The target is a DinB family protein from Acidobacteriota. Its binding site combines a partly hydrophobic helical surface with neighbouring loops, and the binder was a nanobody.

Target sequence: MLALLQDLVQHKAYANAALLRAIREHEAAAQDDELRQLLHHIILANRFWLMLTLGRPFAREEEARIPESLAGIAARYRETHAQELEWISQAQESDLARMLETPFIPGRSFSVAQALMQVCLHSQGHRAQCASRLRLLGGTPPATDFILWLMERPLADWS

Starting nanobody: QVQLVESGGGLVQAGGSLRLSCAASGFTISGKINAWYRQAPGKEREWVAAIYIIGDSTRYADSVKGRFTISRDNAKNTVYLQMNSLKPEDTAVYYCNVTEIRDGPPKDQYWGQGTQVTVSA

Computed backbone of the complex, before any changes:
């Protein structure tokens, strides 16, 4: 389980970085409010589950503030993915089984493994929406298929 | 204006029954998690029951299983808690909660002001 989740989390970071680069390289997309809101929503959800996994508070009001620039959003992505990757690189299978609780989901708890799966699935769904919007605006979405990534396991490029 | 209003609390003898209602206004409860919590004097608030979204499945705290039933009437925009076989230990302020968690982290969480339930021996 751990090795597959490590691959999925690493792929998520790569795919998000590739999407952000493709958006930055297309002027209309880089200034598009809908894309900016979608990109923020992706990382907001990722940070919610990541903070819960790390045992850190999630400051809802501060987290809900959308950065004014794409560069600000990219910085938040870079920082979040770095924290997540560092944590999972040190994790053991028993850490994935630890149960998480939040007052926002009454009567249920979820394992860390399930939370990591949730952020990967959630990011993939909204990444597809961003790719569709980018294409509508005349840009070219990056190739981010998980199987293509597995061939070389490239690192996320935030430059 | 968004509001949740609990009603139906009161004083009842042990072994008795009460039905709590939580009426929502300014938003719909359909498609959201609906839950009841309670808080006894000097204790932390604890979860009691929830009804979920996809299959309207229900879950209960161990202390109330078999005695309490949560239900939802979407047409009346109201959540209910049927409380049977009440015990003095059930004495608390009962709060209604509605949470939307669809599509990422919870966006909205609403709380009522509470209704008092007192169970005399």
């Amino acid at each position: 389980m751990l090795a597959l989740l490590q691959d999925l989390v690493q792929h998520k970071a790569y795919a998000n970085a590739a999407l952000l680069r493709a958006i930055r390289e297309h002027e209309a997309a880089a200034q598009d409010d809908e894309l900016r809101q979608l990109l923020h929503h992706i990382i907001l959800a990722n940070r919610f589950w990541l903070m819960l996994t790390l045992g850190r508070p999630f400051a809802r009001e501060e987290e809900a503030r959308i950065p004014e620039s794409l560069a600000g959003i990219a910085a938040r992505y870079r920082e979040t993915h770095a924290q997540e990757l560092e944590w999972i690189s040190q994790a053991q299978e028993s850490d994935l089984a630890r149960m998480l609780e939040t007052p926002f989901i009454p009567g249920r708890s979820f394992s860390v493994a399930q939370a990591l799966m949730q952020v990967c699935l959630h990011s993939q769904g909204h990444r597809a929406q961003c790719a569709s919007r980018l294409r509508l605006l005349g840009g070219t979405p990056p190739a981010t298929d998980f199987i293509l990534w597995l061939m070389e396991r490239p690192l996320a490029d935030w430059s | 204006q968004v509001q949740l209003v609990e009603s139906g609390g009161g004083l009842v003898q042990a072994g008795g029954s009460l039905r709590l209602s939580c009426a929502a206004s300014g938003f719909t409860i359909s498609g959201k998690i609906n839950a009841w919590y309670r808080q006894a004097p000097g204790k932390e608030r604890e979860w009691v029951a929830a009804i979920y979204i996809i299959g309207d499945s229900t879950r209960y705290a161990d202390s109330v299983k078999g005695r309490f039933t949560i239900s939802r009437d979407n047409a009346k925009n109201t959540v209910y808690l049927q409380m049977n076989s009440l015990k003095p230990e059930d004495t608390a302020v009962y709060y209604c909660n509605v949470t939307e968690i669809r599509d990422g982290p919870p966006k909205d969480q609403y709380w009522g002001q509470g209704t008092q339930v007192t169970v005399s021996a």

All structures and binding effects here were predicted by computation, not measured. Numbering is sequential along each chain and follows no antibody scheme.

At the start, the nanobody's CDR3 lay against target helix residues H41, L44, A45 and F48 and the loop residue F104. Its framework and CDR2 met the target loop at P106, G107 and R108.

The first trial changed R to N at position 102 in CDR3, where the arginine had no consistent target partner. Predicted binding improved, and this became the running best. The asparagine had no lasting contact either, but binder D103 gained a hydrogen bond to target H122, suggesting an indirect effect on how the loop sat.

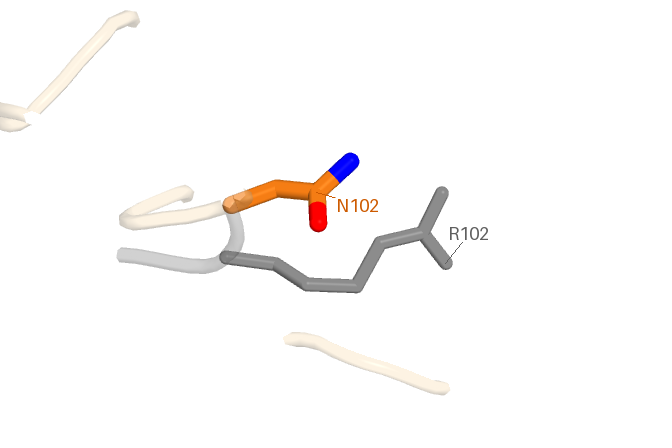
R to N at position 102, with the old side chain gray and the new one orange; target residues, blue in close-ups, are too distant to appear here. Here and below, any dashes link polar atoms that lie close in one sampled model; the description keeps to bonds found in a majority of the models.

Next came R to T at position 59 in CDR2, where the arginine rested against the likewise positive target R108. Predicted binding was unchanged, so R59 stayed. Threonine touched target G107 and binder S57 hydrogen-bonded to target R108, but binder Y37 lost target P106. Relief of charge repulsion may have been offset by lost packing.

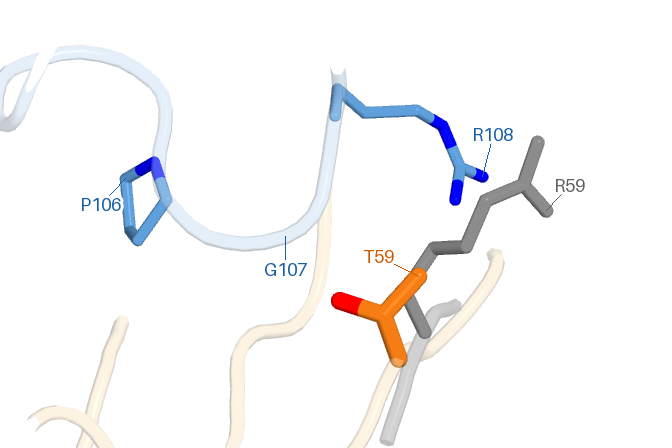
R to T at position 59, with target P106, G107 and R108.

The third trial changed P to M at position 105, a CDR3 proline nestled against target L44, A45 and F48. It made no appreciable difference to predicted binding and was not kept. Methionine also reached target F58, but nearby contacts shifted and binder D103 lost a hydrogen bond to target H122, perhaps cancelling the gain.

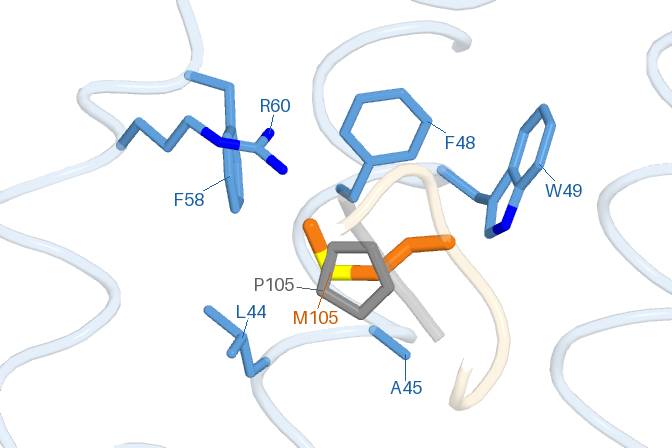
P to M at position 105, with target L44, A45, F48, W49, F58 and R60.

T to V at position 99 replaced a CDR3 threonine that touched target F104. Predicted binding held level, and threonine remained. The similarly sized valine met the same ring, so the hydroxyl seemed unimportant, although binder P106 lost a backbone hydrogen bond to target R60.

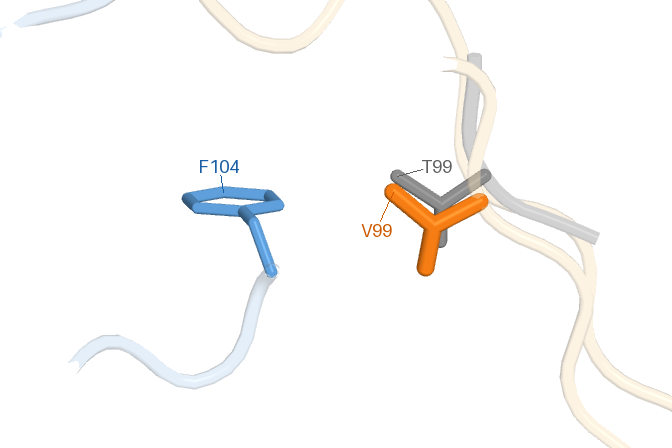
T to V at position 99, beside target F104.

The fifth trial changed D to G at position 103 in CDR3. The aspartate hydrogen-bonded to target H41 and H122 through its backbone, and to H122 and H126 through its side chain. The replacement was predicted to boost binding and joined N102 in the running best. Glycine's backbone bonded instead to target W49 and Q118, and binder N102 now touched and hydrogen-bonded to target H41. Binder P106 traded packing against target F48 for R60, while backbone bonds to R60 were lost. Glycine allows backbone angles that other residues resist, which probably let the loop settle differently against the helices.

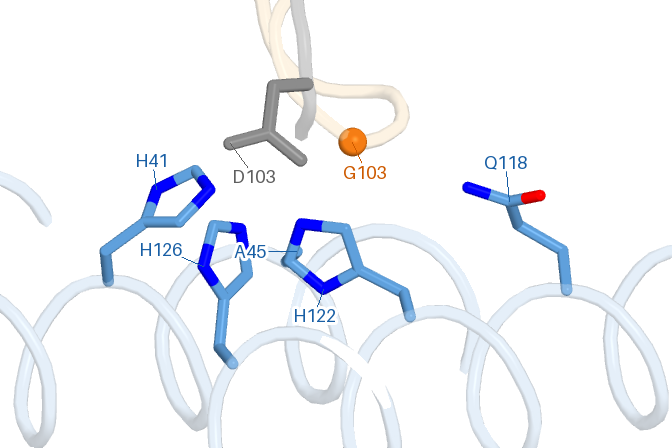
D to G at position 103, with target H41, A45, Q118, H122 and H126.

In CDR2, Y to R at position 52 replaced a tyrosine that hydrogen-bonded to the backbone of target P106 and leaned against target R108. Predicted binding fell sharply, so tyrosine stayed. Arginine made neither contact and placed a positive charge near target R108, likely adding repulsion to the loss.

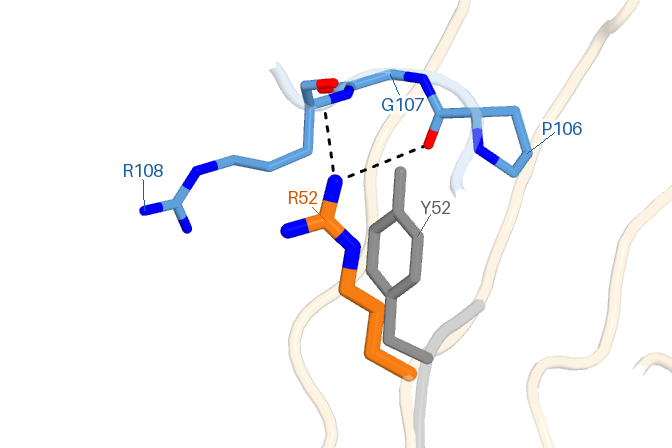
Y to R at position 52, with target P106, G107 and R108.

The seventh trial changed P to F at position 105, where proline now touched target F58 as well as L44, A45 and F48. Predicted binding was greatly reduced, and the replacement was dropped. Phenylalanine met the same residues, but binder I101 lost target F104. The large ring may have displaced the loop without finding new partners.

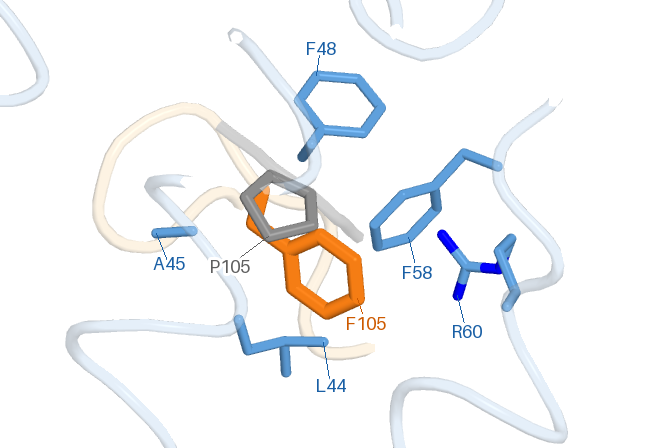
P to F at position 105, with target L44, A45, F48, F58 and R60.

P to F at position 106 altered the adjacent binder proline, which lay against target R60 and F104. This was predicted to diminish binding substantially and was discarded. Phenylalanine touched target F48 instead, and the hydrogen bonds from binder N102 to target H41 and binder Q109 to target R60 disappeared. Proline's constrained backbone had probably helped align these neighbours.

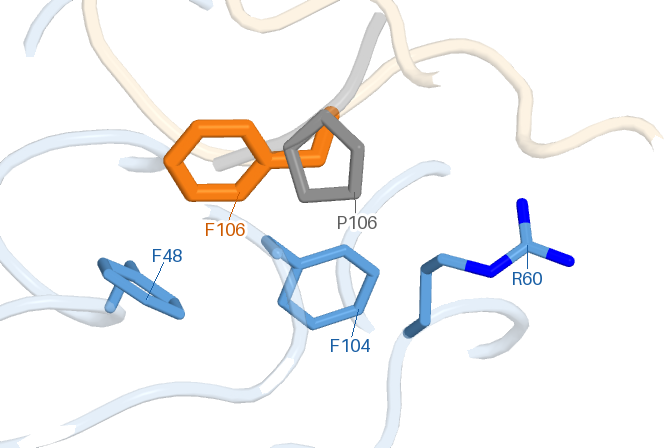
P to F at position 106, with target F48, R60 and F104.

The ninth trial changed N to D at position 102, where asparagine touched and hydrogen-bonded to target H41. With predicted binding unchanged, asparagine was retained. Aspartate preserved those contacts, plausibly because it has a similar shape and can also accept a hydrogen bond.

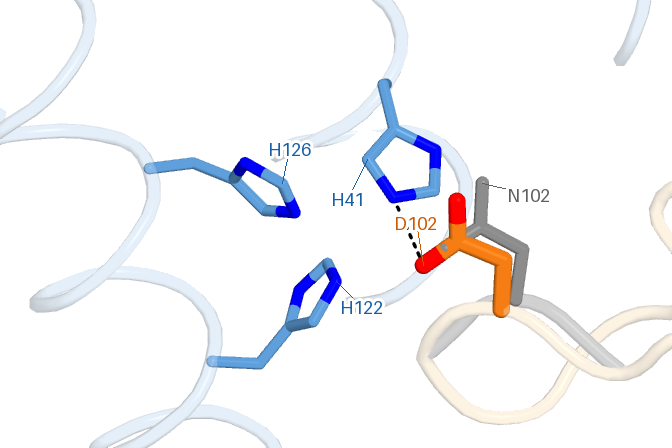
N to D at position 102, with target H41, H122 and H126.

G to R at position 103 replaced the glycine whose backbone bonded to target W49 and Q118. Predicted binding dropped steeply, and glycine stayed. Arginine's backbone bonded to target H122, while binder N102 lost target H41 and binder I101 lost target F104. The contacts partly resembled those seen with aspartate, suggesting that a side chain here obstructed the arrangement glycine allowed.

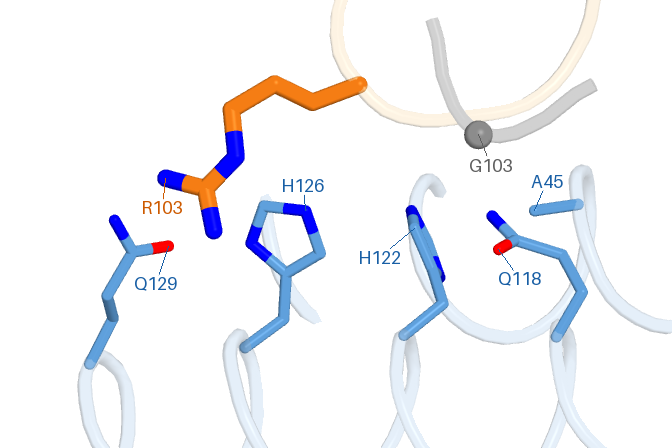
G to R at position 103, with target A45, Q118, H122, H126 and Q129.

The next replacement was G to L at position 104, a CDR3 glycine that only grazed target F48, W49 and I105. Predicted binding was much reduced, leaving the running best as it was. Leucine made fuller contact with those residues, but binder I101 lost target F104 and binder N102 lost target H41. Filling this space apparently cost the loop its fit elsewhere.

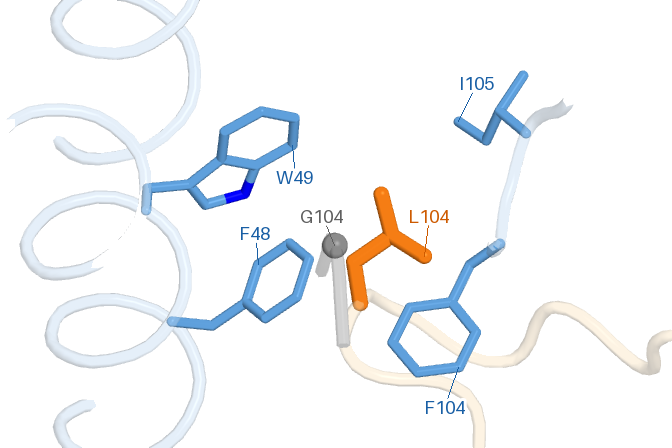
G to L at position 104, with target F48, W49, F104 and I105.

The twelfth trial changed P to Y at position 105, on the patch formed by target L44, A45, F48 and F58. It was predicted to diminish binding and was set aside. Tyrosine covered the same patch, but binder I33 and I101 lost target I105, and I101 also lost target F104. New contacts with target P106 and G107 seemingly did not compensate.

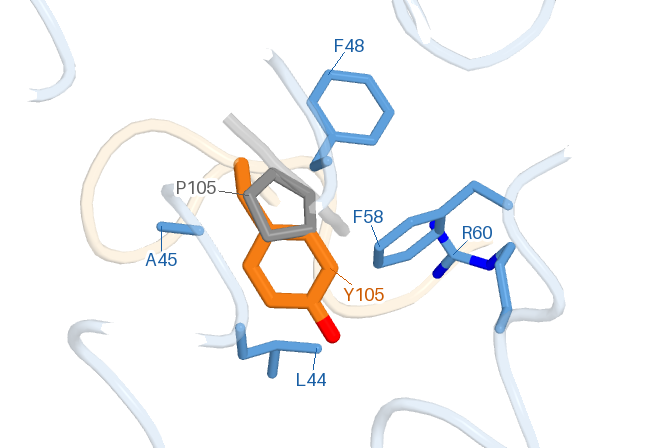
P to Y at position 105, with target L44, A45, F48, F58 and R60.

P to N at position 106 replaced the proline resting on target R60 and F104. A large reduction in predicted binding followed, so proline remained. Asparagine hydrogen-bonded to target H41, but binder N102 lost its own bond there, binder G103 lost target Q118, and binder I101 lost target F104. The new bond probably came at the expense of the loop's shape.

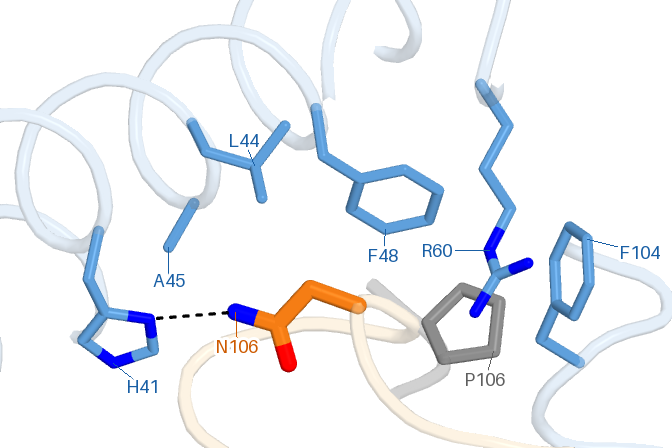
P to N at position 106, with target H41, L44, A45, F48, R60 and F104.

Further along CDR3, D to E at position 108 lengthened a side chain that just brushed target R60. Predicted binding was essentially the same, and aspartate stayed. Glutamate was equally peripheral, so its extra reach apparently produced no useful charge pairing.

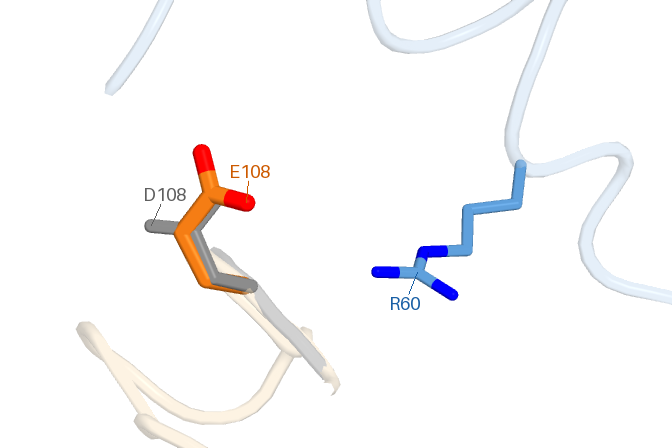
D to E at position 108, near target R60.

The fifteenth trial repeated P to M at position 105, now with binder G103 present and the proline touching target L44, A45, F48 and F58. Predicted binding was reduced, and proline was kept. Methionine met the same partners, while binder G103 lost its bond to target Q118. Earlier, methionine had added contact with target F58; here it may have had nothing new to offset the loss of proline's rigidity.

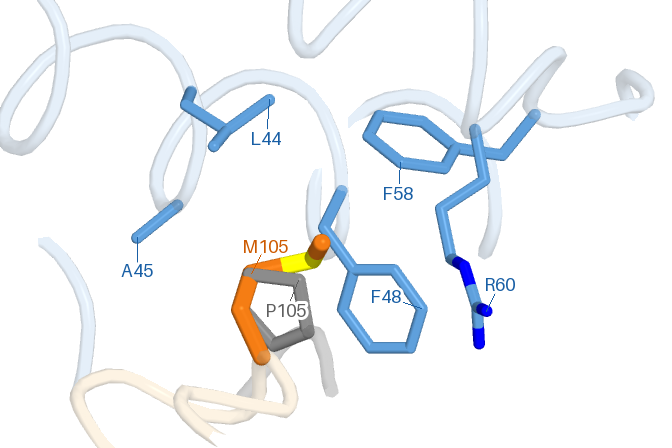
P to M at position 105, with target L44, A45, F48, F58 and R60.

P to V at position 105 put a small branched side chain on that same hydrophobic patch. Predicted binding declined, and the running best stood. Valine retained target L44, A45 and F48 but missed F58, suggesting that being compact and hydrophobic was not enough to reproduce proline's fit.

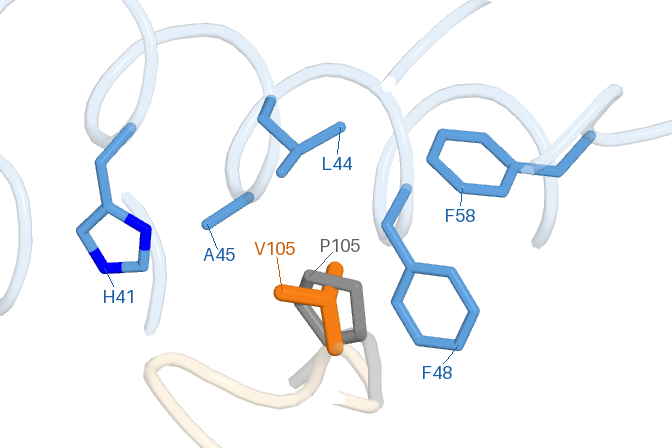
P to V at position 105, with target H41, L44, A45, F48 and F58.

P to R at position 106 exchanged the proline against target R60 and F104 for a long, positive side chain. Predicted binding was severely reduced, and the replacement was not adopted. The complex could not be modelled reliably, so no contacts explain the result. Repulsion from target R60 was possible, but loss of proline's shape would better account for all the replacements tried here.

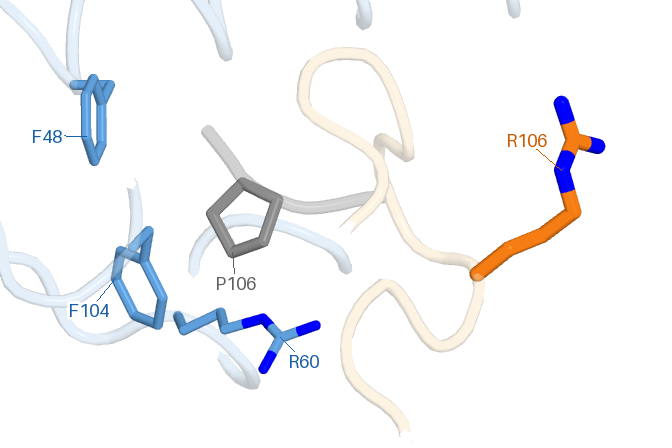
P to R at position 106, laid onto the earlier design's pose, with target F48, R60 and F104.

The overall best design carried R to N at position 102 and D to G at position 103. Its predicted binding was greatly improved over the start, and its interface was modelled with confidence.

Final nanobody: QVQLVESGGGLVQAGGSLRLSCAASGFTISGKINAWYRQAPGKEREWVAAIYIIGDSTRYADSVKGRFTISRDNAKNTVYLQMNSLKPEDTAVYYCNVTEINGGPPKDQYWGQGTQVTVSA

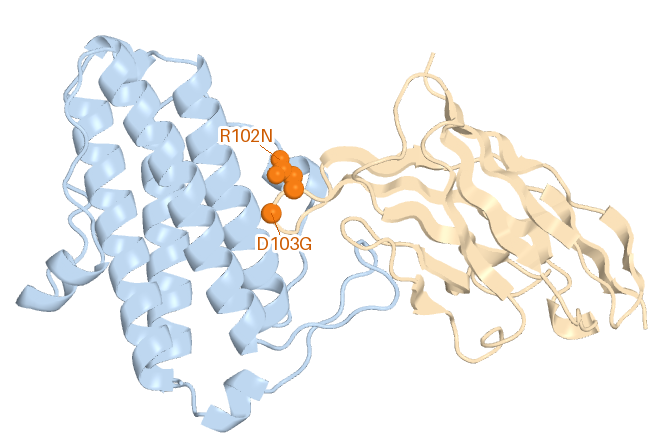
The final complex, with the target pale blue, the binder pale orange and the side chains that differ from the start as orange spheres.

For this target, the predictions favored a compact CDR3 turn, with glycines at binder positions 103 and 104 and prolines at 105 and 106. It offered backbone hydrogen bonds to target W49 and Q118 and covered target L44, A45, F48, F58 and F104. Binder position 102 suited a short hydrogen-bonding residue, asparagine or aspartate, facing target H41. At the target loop, the predictions favored tyrosine over arginine at binder position 52, while binder I33, Y37, W47, I101 and Q109 supplied packing but were never varied. Binder positions 59, 99 and 108 tolerated the replacements tried without gain. The predictions argued against bulky residues in place of the glycines and against replacing either proline in the final turn, since a new local contact often came with losses elsewhere in the loop.